# Side-chain swaps in a minibinder against a bacterial four helix bundle protein

The target was a bacterial four helix bundle protein.

Target sequence: MKKFDLHERLIDFAVQIIKITDNLKATKAGNHLSGQIVRSGTSPSLNYSEAQSAESRNDFIHKMSVVLKELRETHSCLKIILRAELYSKEELDLTVAIKENDELISIFVKSLETSRSKNK

Starting minibinder: MKSIRELLEELKKSDKDEELYKEVKEKAEELAELAEEGKIPKYIGGVSQKSFYDLIKLLYFLLKLGSPEEREAAIEDLIKMVEESEKQ

In silico complex, binder last:
Amino acid sequence: MKKFDLHERLIDFAVQIIKITDNLKATKAGNHLSGQIVRSGTSPSLNYSEAQSAESRNDFIHKMSVVLKELRETHSCLKIILRAELYSKEELDLTVAIKENDELISIFVKSLETSRSKNK
Amino acid sequence: MKSIRELLEELKKSDKDEELYKEVKEKAEELAELAEEGKIPKYIGGVSQKSFYDLIKLLYFLLKLGSPEEREAAIEDLIKMVEESEKQ
Repeated sequence: MKKFDLHERLIDFAVQIIKITDNLKATKAGNHLSGQIVRSGTSPSLNYSEAQSAESRNDFIHKMSVVLKELRETHSCLKIILRAELYSKEELDLTVAIKENDELISIFVKSLETSRSKNK
Repeated sequence: MKSIRELLEELKKSDKDEELYKEVKEKAEELAELAEEGKIPKYIGGVSQKSFYDLIKLLYFLLKLGSPEEREAAIEDLIKMVEESEKQ
């Protein structure tokens, strides 16, 4: 009954990022970005898990804002990896991840925009 | 059978109606399943049907913690996404 579960989707995204990092070229840039993107790519699932147990609106919004920040960082890292040709496997792996990253960003942007529009 | 748009319009008018929210959620899930099967367009309002379903569930947490005005605004945004897709 959990065919479409956002937390599971964020975990799947984290795994997708880890698999990409396992196949980055062993260059100075590849090694640096590997460490950076593993952190930024796994953080969304962890922060979303904490957001699900939030007891206040402000705590929920804060956790969601962290998720969005990390998704945007990961998105930039993936684009850099793609354009600098740092990935040793199929380019489709990167474009699929970038597209999923875009979808996830859209979900959190729309949610946060709705939460904040009336409070200004 | 009511459309996702009709269900959302009803939800907008019935502030915090848990039964109607469940109907909206179930309809969005059905649409996501059909889109995965290739039976309907994959995208609605600039996101995939799967992402639309995830957004509805995420906004539900906000609706439980938010004001009536925030709930109405969230539902209106969802309706606009559906309306954009219907114009094509």

All structures and effects on binding described here were predicted by computation, and none was measured.

## Candidate 1: L58I

The swap L58I, in the binder's third helix, ranked about level with the starting design. Leucine had lain against target residues L6, Y48, M64, F108 and S111. Isoleucine, equally hydrophobic but branched nearer the backbone, lost Y48 and F108 at no evident cost. The starting design remained the running best.

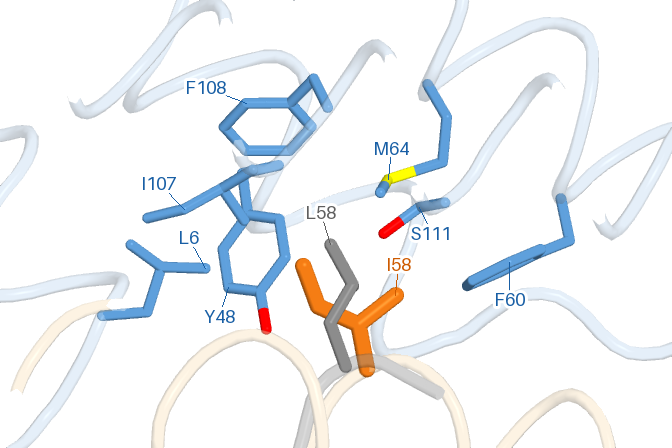
L58I near target L6, Y48, M64 and S111, with the old side chain gray, the new one orange and target residues blue. Each close-up shows one of several predicted models, with close polar atoms joined by dashes; the discussion ignores those that don't recur across predictions.

## Candidate 2: Y53W

Y53W was predicted to impair binding severely. The tyrosine, in binder helix 3, had rested against target F4, and with tryptophan the binder could no longer be placed reliably. The larger ring may not have fitted beside F4, so tyrosine stayed.

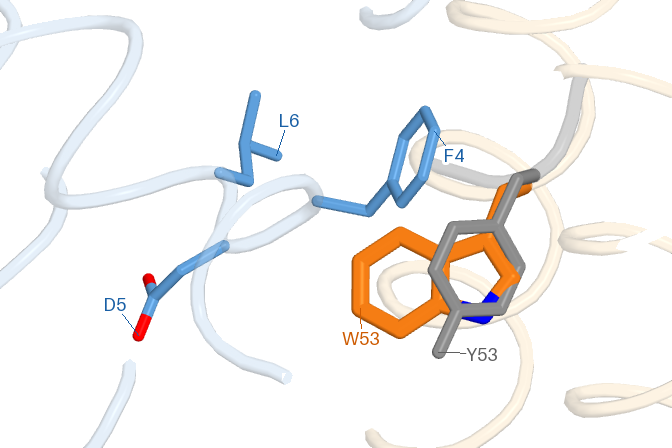
Y53W beside target F4, D5 and L6.

## Candidate 3: D54L

D54L, also in helix 3, ranked far worse and was discarded. Aspartate had touched target L6 and formed a salt bridge with target R9, whereas the leucine variant had no dependable bound arrangement. Leucine is similar in size but cannot hydrogen-bond through its side chain, which suggested that this site needed a polar partner for the arginine.

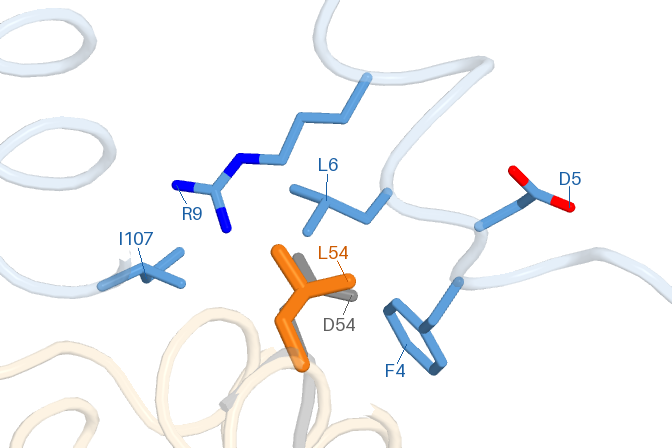
D54L laid onto the earlier design's pose, with target F4, L6 and R9.

## Candidate 4: E29Q + L65T

Together, E29Q + L65T were predicted to be tolerated, without gain. In binder helix 2, glutamine leaned on target F4 as glutamate had. In helix 3, threonine traded leucine's packing against target R57 and F60 for a hydrogen bond to R57. Binder E33 also lost touch with target K3, and binder L58 with target L6, while binder Y43 settled against target K99. These changes may have been minor or may have cancelled. Neither swap was kept.

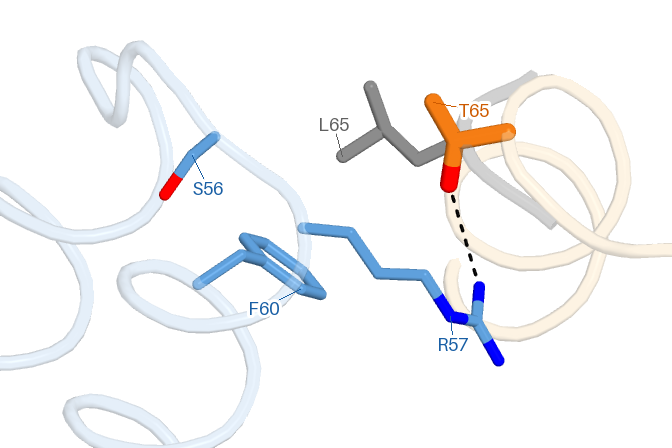
L65T with target S56, R57 and F60.

## Candidate 5: D54N

D54N outperformed the starting design in silico by a wide margin and became the running best. Asparagine kept the contact with target L6, replaced the salt bridge to target R9 with a hydrogen bond, and reached target I107. It also hydrogen-bonded to the backbone of target F4, while binder K57 lost its own bond to that backbone and binder L58 lost contact with L6.

An amide can both donate and accept hydrogen bonds, whereas a carboxylate only accepts them. Asparagine probably suited this site because it could satisfy the arginine and the loop backbone at once without burying a charge.

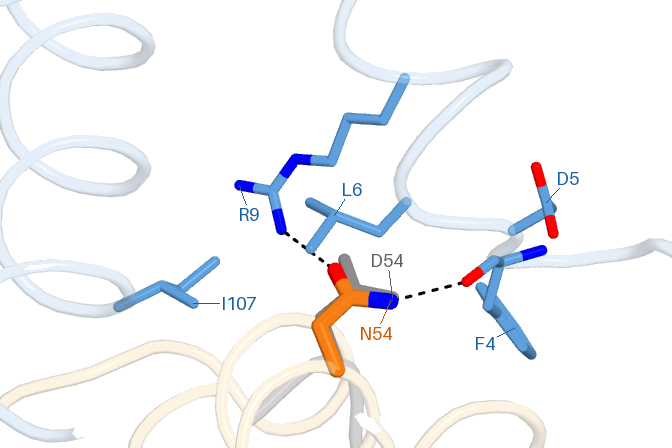
D54N among target F4, L6, R9 and I107.

## Candidate 6: A73M

A73M left the ranking essentially unchanged and was not adopted. Alanine, in binder helix 4, had only grazed target T114, and the longer methionine did no more. Nearby, binder L62 lost contact with target F60. The extra hydrophobic surface apparently found nothing to cover.

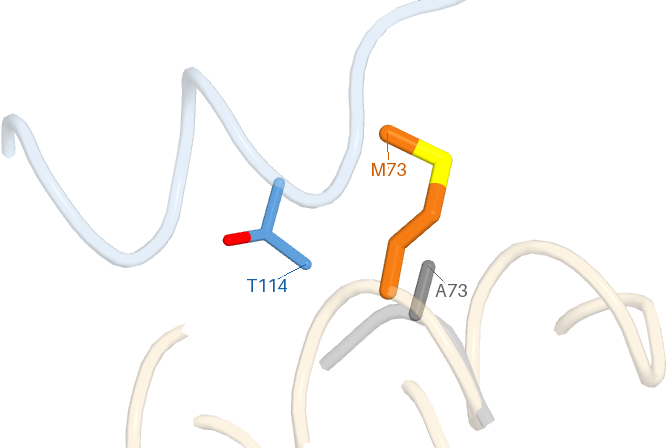
A73M near target T114.

## Candidate 7: L62E + A74Y

The pair L62E + A74Y was predicted to improve binding, and both swaps joined D54N in the running best. In helix 3, leucine had sat against target F60 and S115; glutamate instead formed a salt bridge with target R57 and a hydrogen bond to S115. In helix 4, alanine had hardly reached target T114, while tyrosine lay across target S111 and T114.

The neighbours shifted too. Binder L55 gained target I107, and binder L58 regained target L6 but left F60, F108 and S111. Better charge pairing, broader surface coverage or both could have explained the gain, so neither swap could be credited alone.

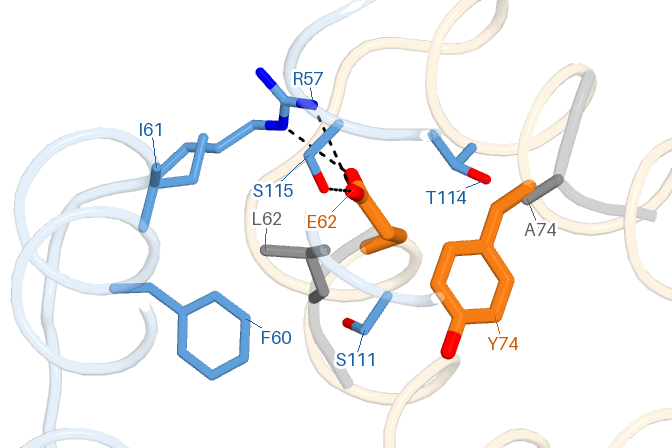
L62E + A74Y with target R57, F60, S111, T114 and S115.

## Candidate 8: N54D + E62L

N54D + E62L, which restored two starting residues while keeping binder Y74, ranked far worse than the running best. Aspartate recovered the salt bridge to target R9 but lost the bond to the target F4 backbone, which binder K57 took up again. Leucine gave up the polar links to target R57 and S115 and found no lasting replacement.

The result agreed with the value of asparagine seen in candidate 5, although the loss could not be divided between the swaps. Binder N54 and E62 were retained.

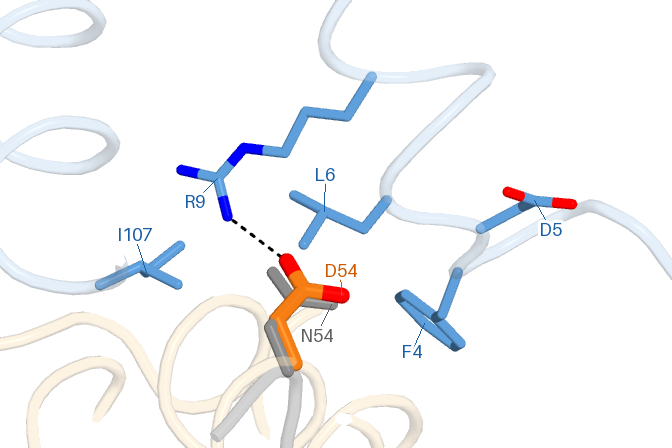
N54D with target F4, L6, R9 and I107.

## Candidate 9: L58V

With L58V, the binder underperformed in silico, and leucine was kept. Leucine had spanned target L6, Y48 and M64, whereas valine met F60 and M64. Being a carbon smaller than leucine or the tolerated isoleucine, valine probably filled this hydrophobic patch less completely.

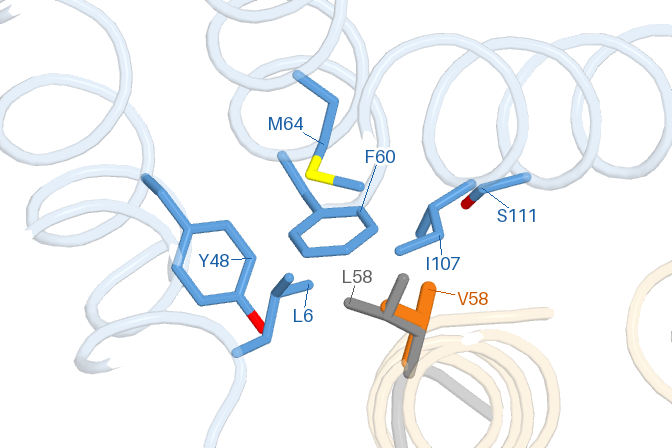
L58V among target L6, Y48, F60 and M64.

## Candidate 10: S51E

S51E was predicted to be highly damaging and was dropped. The serine, early in helix 3, had hydrogen-bonded to target R9 and E103 while touching I107. With glutamate, no trustworthy complex emerged. A longer, negatively charged side chain plausibly crowded the site and repelled E103.

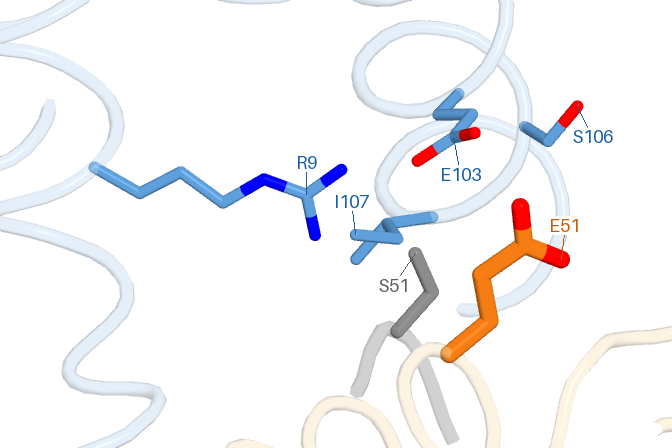
S51E with target R9, E103 and I107.

## Candidate 11: G45N

G45N, in the binder loop before helix 3, ranked worse and was set aside. Glycine had merely brushed target K110, and asparagine made no consistent contact. Further along the loop, binder S48 lost its backbone hydrogen bond to target E103. Glycine allows unusual backbone angles, so replacing it may have reshaped the loop.

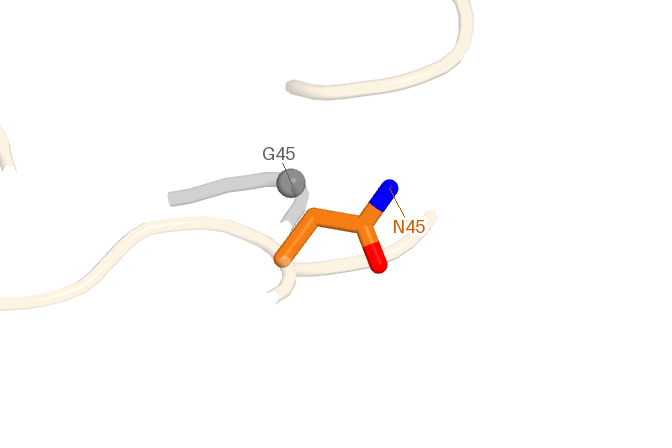
G45N, with no target residue near enough to be drawn.

## Candidate 12: F61N

F61N was predicted to impair binding and was not carried forward. From helix 3, phenylalanine had covered target Q52 and F60, but asparagine reached only F60. A small polar amide was probably a poor substitute for a broad ring next to an aromatic target residue.

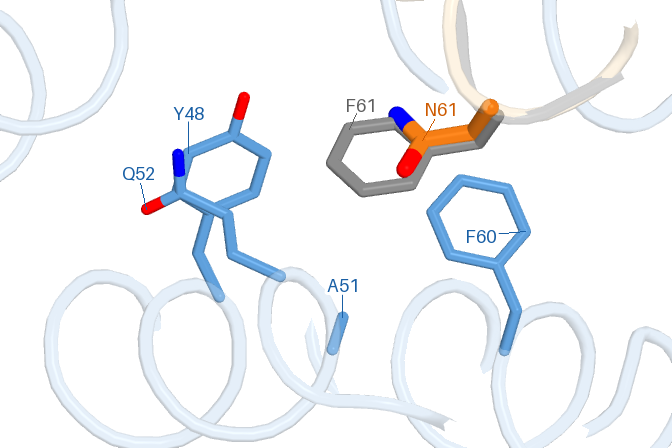
F61N beside target Y48, Q52 and F60.

## Candidate 13: K50E

The charge reversal K50E underperformed badly in silico, so lysine stayed. This helix 3 residue had lain against target F4 and R9, with its positive charge close to that of the arginine. Glutamate might have been expected to relieve the repulsion, yet it touched the same residues without forming a salt bridge. Binder K57 also regained its bond to the target F4 backbone. These contacts did not explain so large a loss.

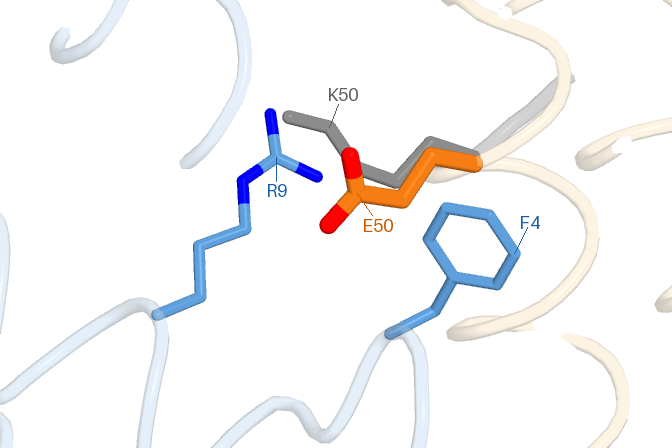
K50E with target F4 and R9.

## Candidate 14: N54Y

N54Y ranked far below the running best and was rejected. Tyrosine spread over target F4, D5, L6, R9 and I107 but made neither of asparagine's hydrogen bonds. Binder S48 also lost its bonds to target E103, and binder V47 parted from target K110. The bulky ring seemed to have displaced the binder's loop, and wider contact did not make up for the missing polar bonds.

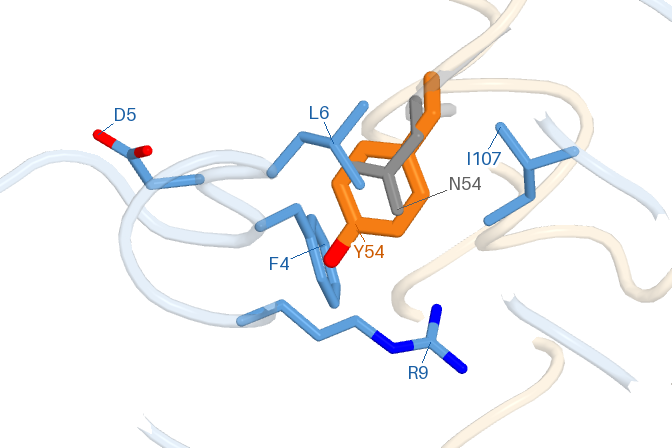
N54Y among target F4, D5, L6, R9 and I107.

## Candidate 15: L65F

L65F made no appreciable difference to predicted binding. Leucine, late in helix 3, had touched target S56 and R57, and phenylalanine extended this to the target loop residues A54 and E55. This mostly polar stretch probably offered little reward for a larger hydrophobic group. The running best was unchanged.

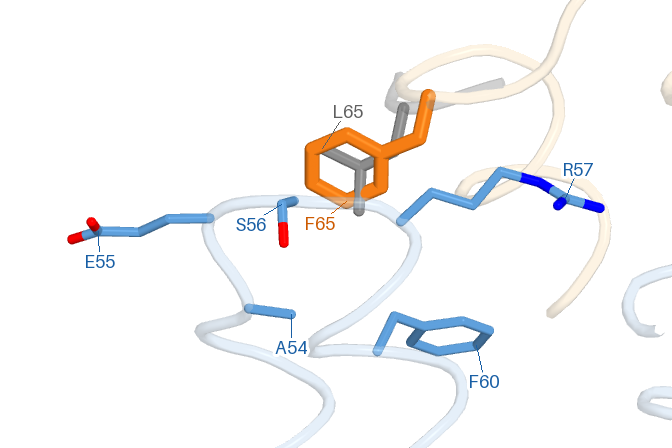
L65F along target A54, E55, S56 and R57.

## Candidate 16: E29V

E29V ranked on a par with the running best and was not taken up. Valine met target F4 from helix 2, as glutamate and glutamine had, which suggested that this contact did not depend on charge or polarity.

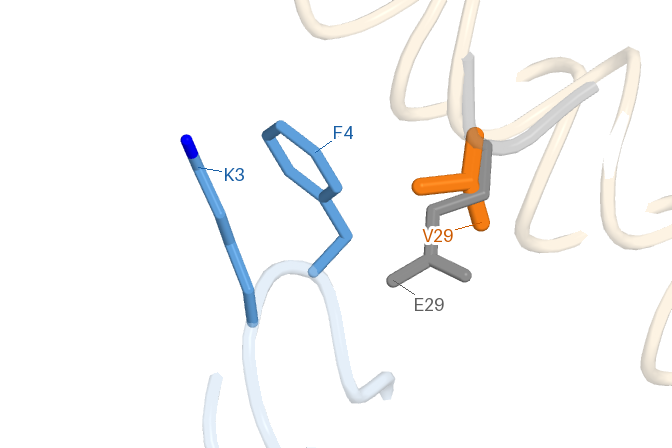
E29V near target K3 and F4.

## Candidate 17: L58G

L58G was predicted to damage binding severely and was discarded. It removed the side chain that had joined target L6, Y48 and M64, and the binder's placement became uncertain. Glycine probably left the hydrophobic patch unfilled, extending the trend seen with valine, and may also have loosened helix 3.

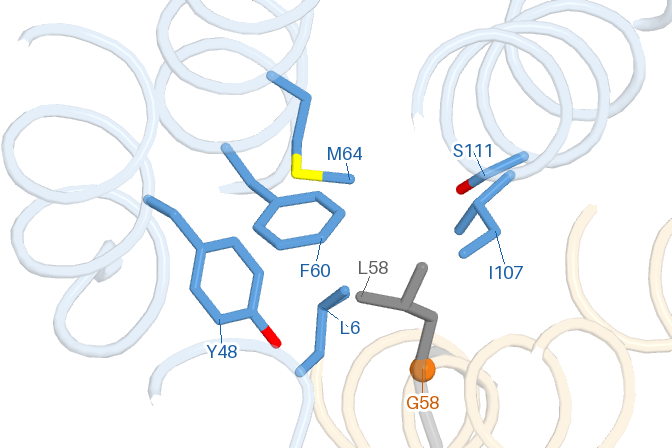
L58G laid onto the earlier design's pose, with target L6, Y48 and M64.

## Candidate 18: F61Y

F61Y outperformed the running best in silico and was kept. Tyrosine lay against target Q52 and F60 just as phenylalanine had, preserving the ring that F61N had removed. Its hydroxyl may have suited the polar surroundings of Q52, but no new hydrogen bond appeared, and the contacts left the gain unexplained.

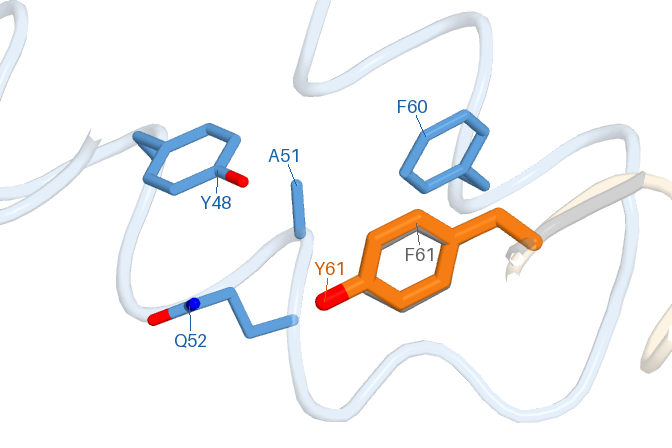
F61Y beside target Y48, Q52 and F60.

## The final design: D54N + F61Y + L62E + A74Y

The best design overall carried D54N + F61Y + L62E + A74Y. It ranked far better than the starting design, and its interface was predicted with confidence.

Final sequence: MKSIRELLEELKKSDKDEELYKEVKEKAEELAELAEEGKIPKYIGGVSQKSFYNLIKLLYYELKLGSPEEREAYIEDLIKMVEESEKQ

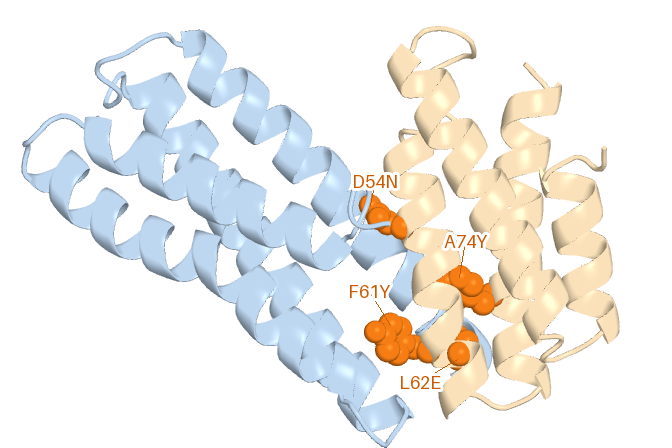
The final complex, with the target pale blue, the binder pale orange and the side chains changed by D54N + F61Y + L62E + A74Y as orange spheres.

## What the target wanted from a binder

The predictions favored an interface carried by binder helix 3, with compact polar side chains facing target R9. Serine at binder position 51 linked target R9 and E103, and asparagine at 54 linked R9 and the target F4 backbone. Further along, the preference was for leucine or a similarly sized aliphatic residue at 58, against target L6 and M64, and for an aromatic ring at 61, best as tyrosine, against target Q52 and F60. Binder E62 and Y74 were favored as a pair, facing target R57, T114 and S115. Binder positions 29, 65 and 73 accepted the swaps tried but gained nothing.

The changes to avoid, by these predictions, were shrinking binder position 58, removing the ring at 61, enlarging Y53 to tryptophan, replacing loop G45 with asparagine, and placing glutamate at 50 or 51. At 54, neither a salt bridge nor hydrophobic bulk matched a small, neutral side chain able to both donate and accept hydrogen bonds.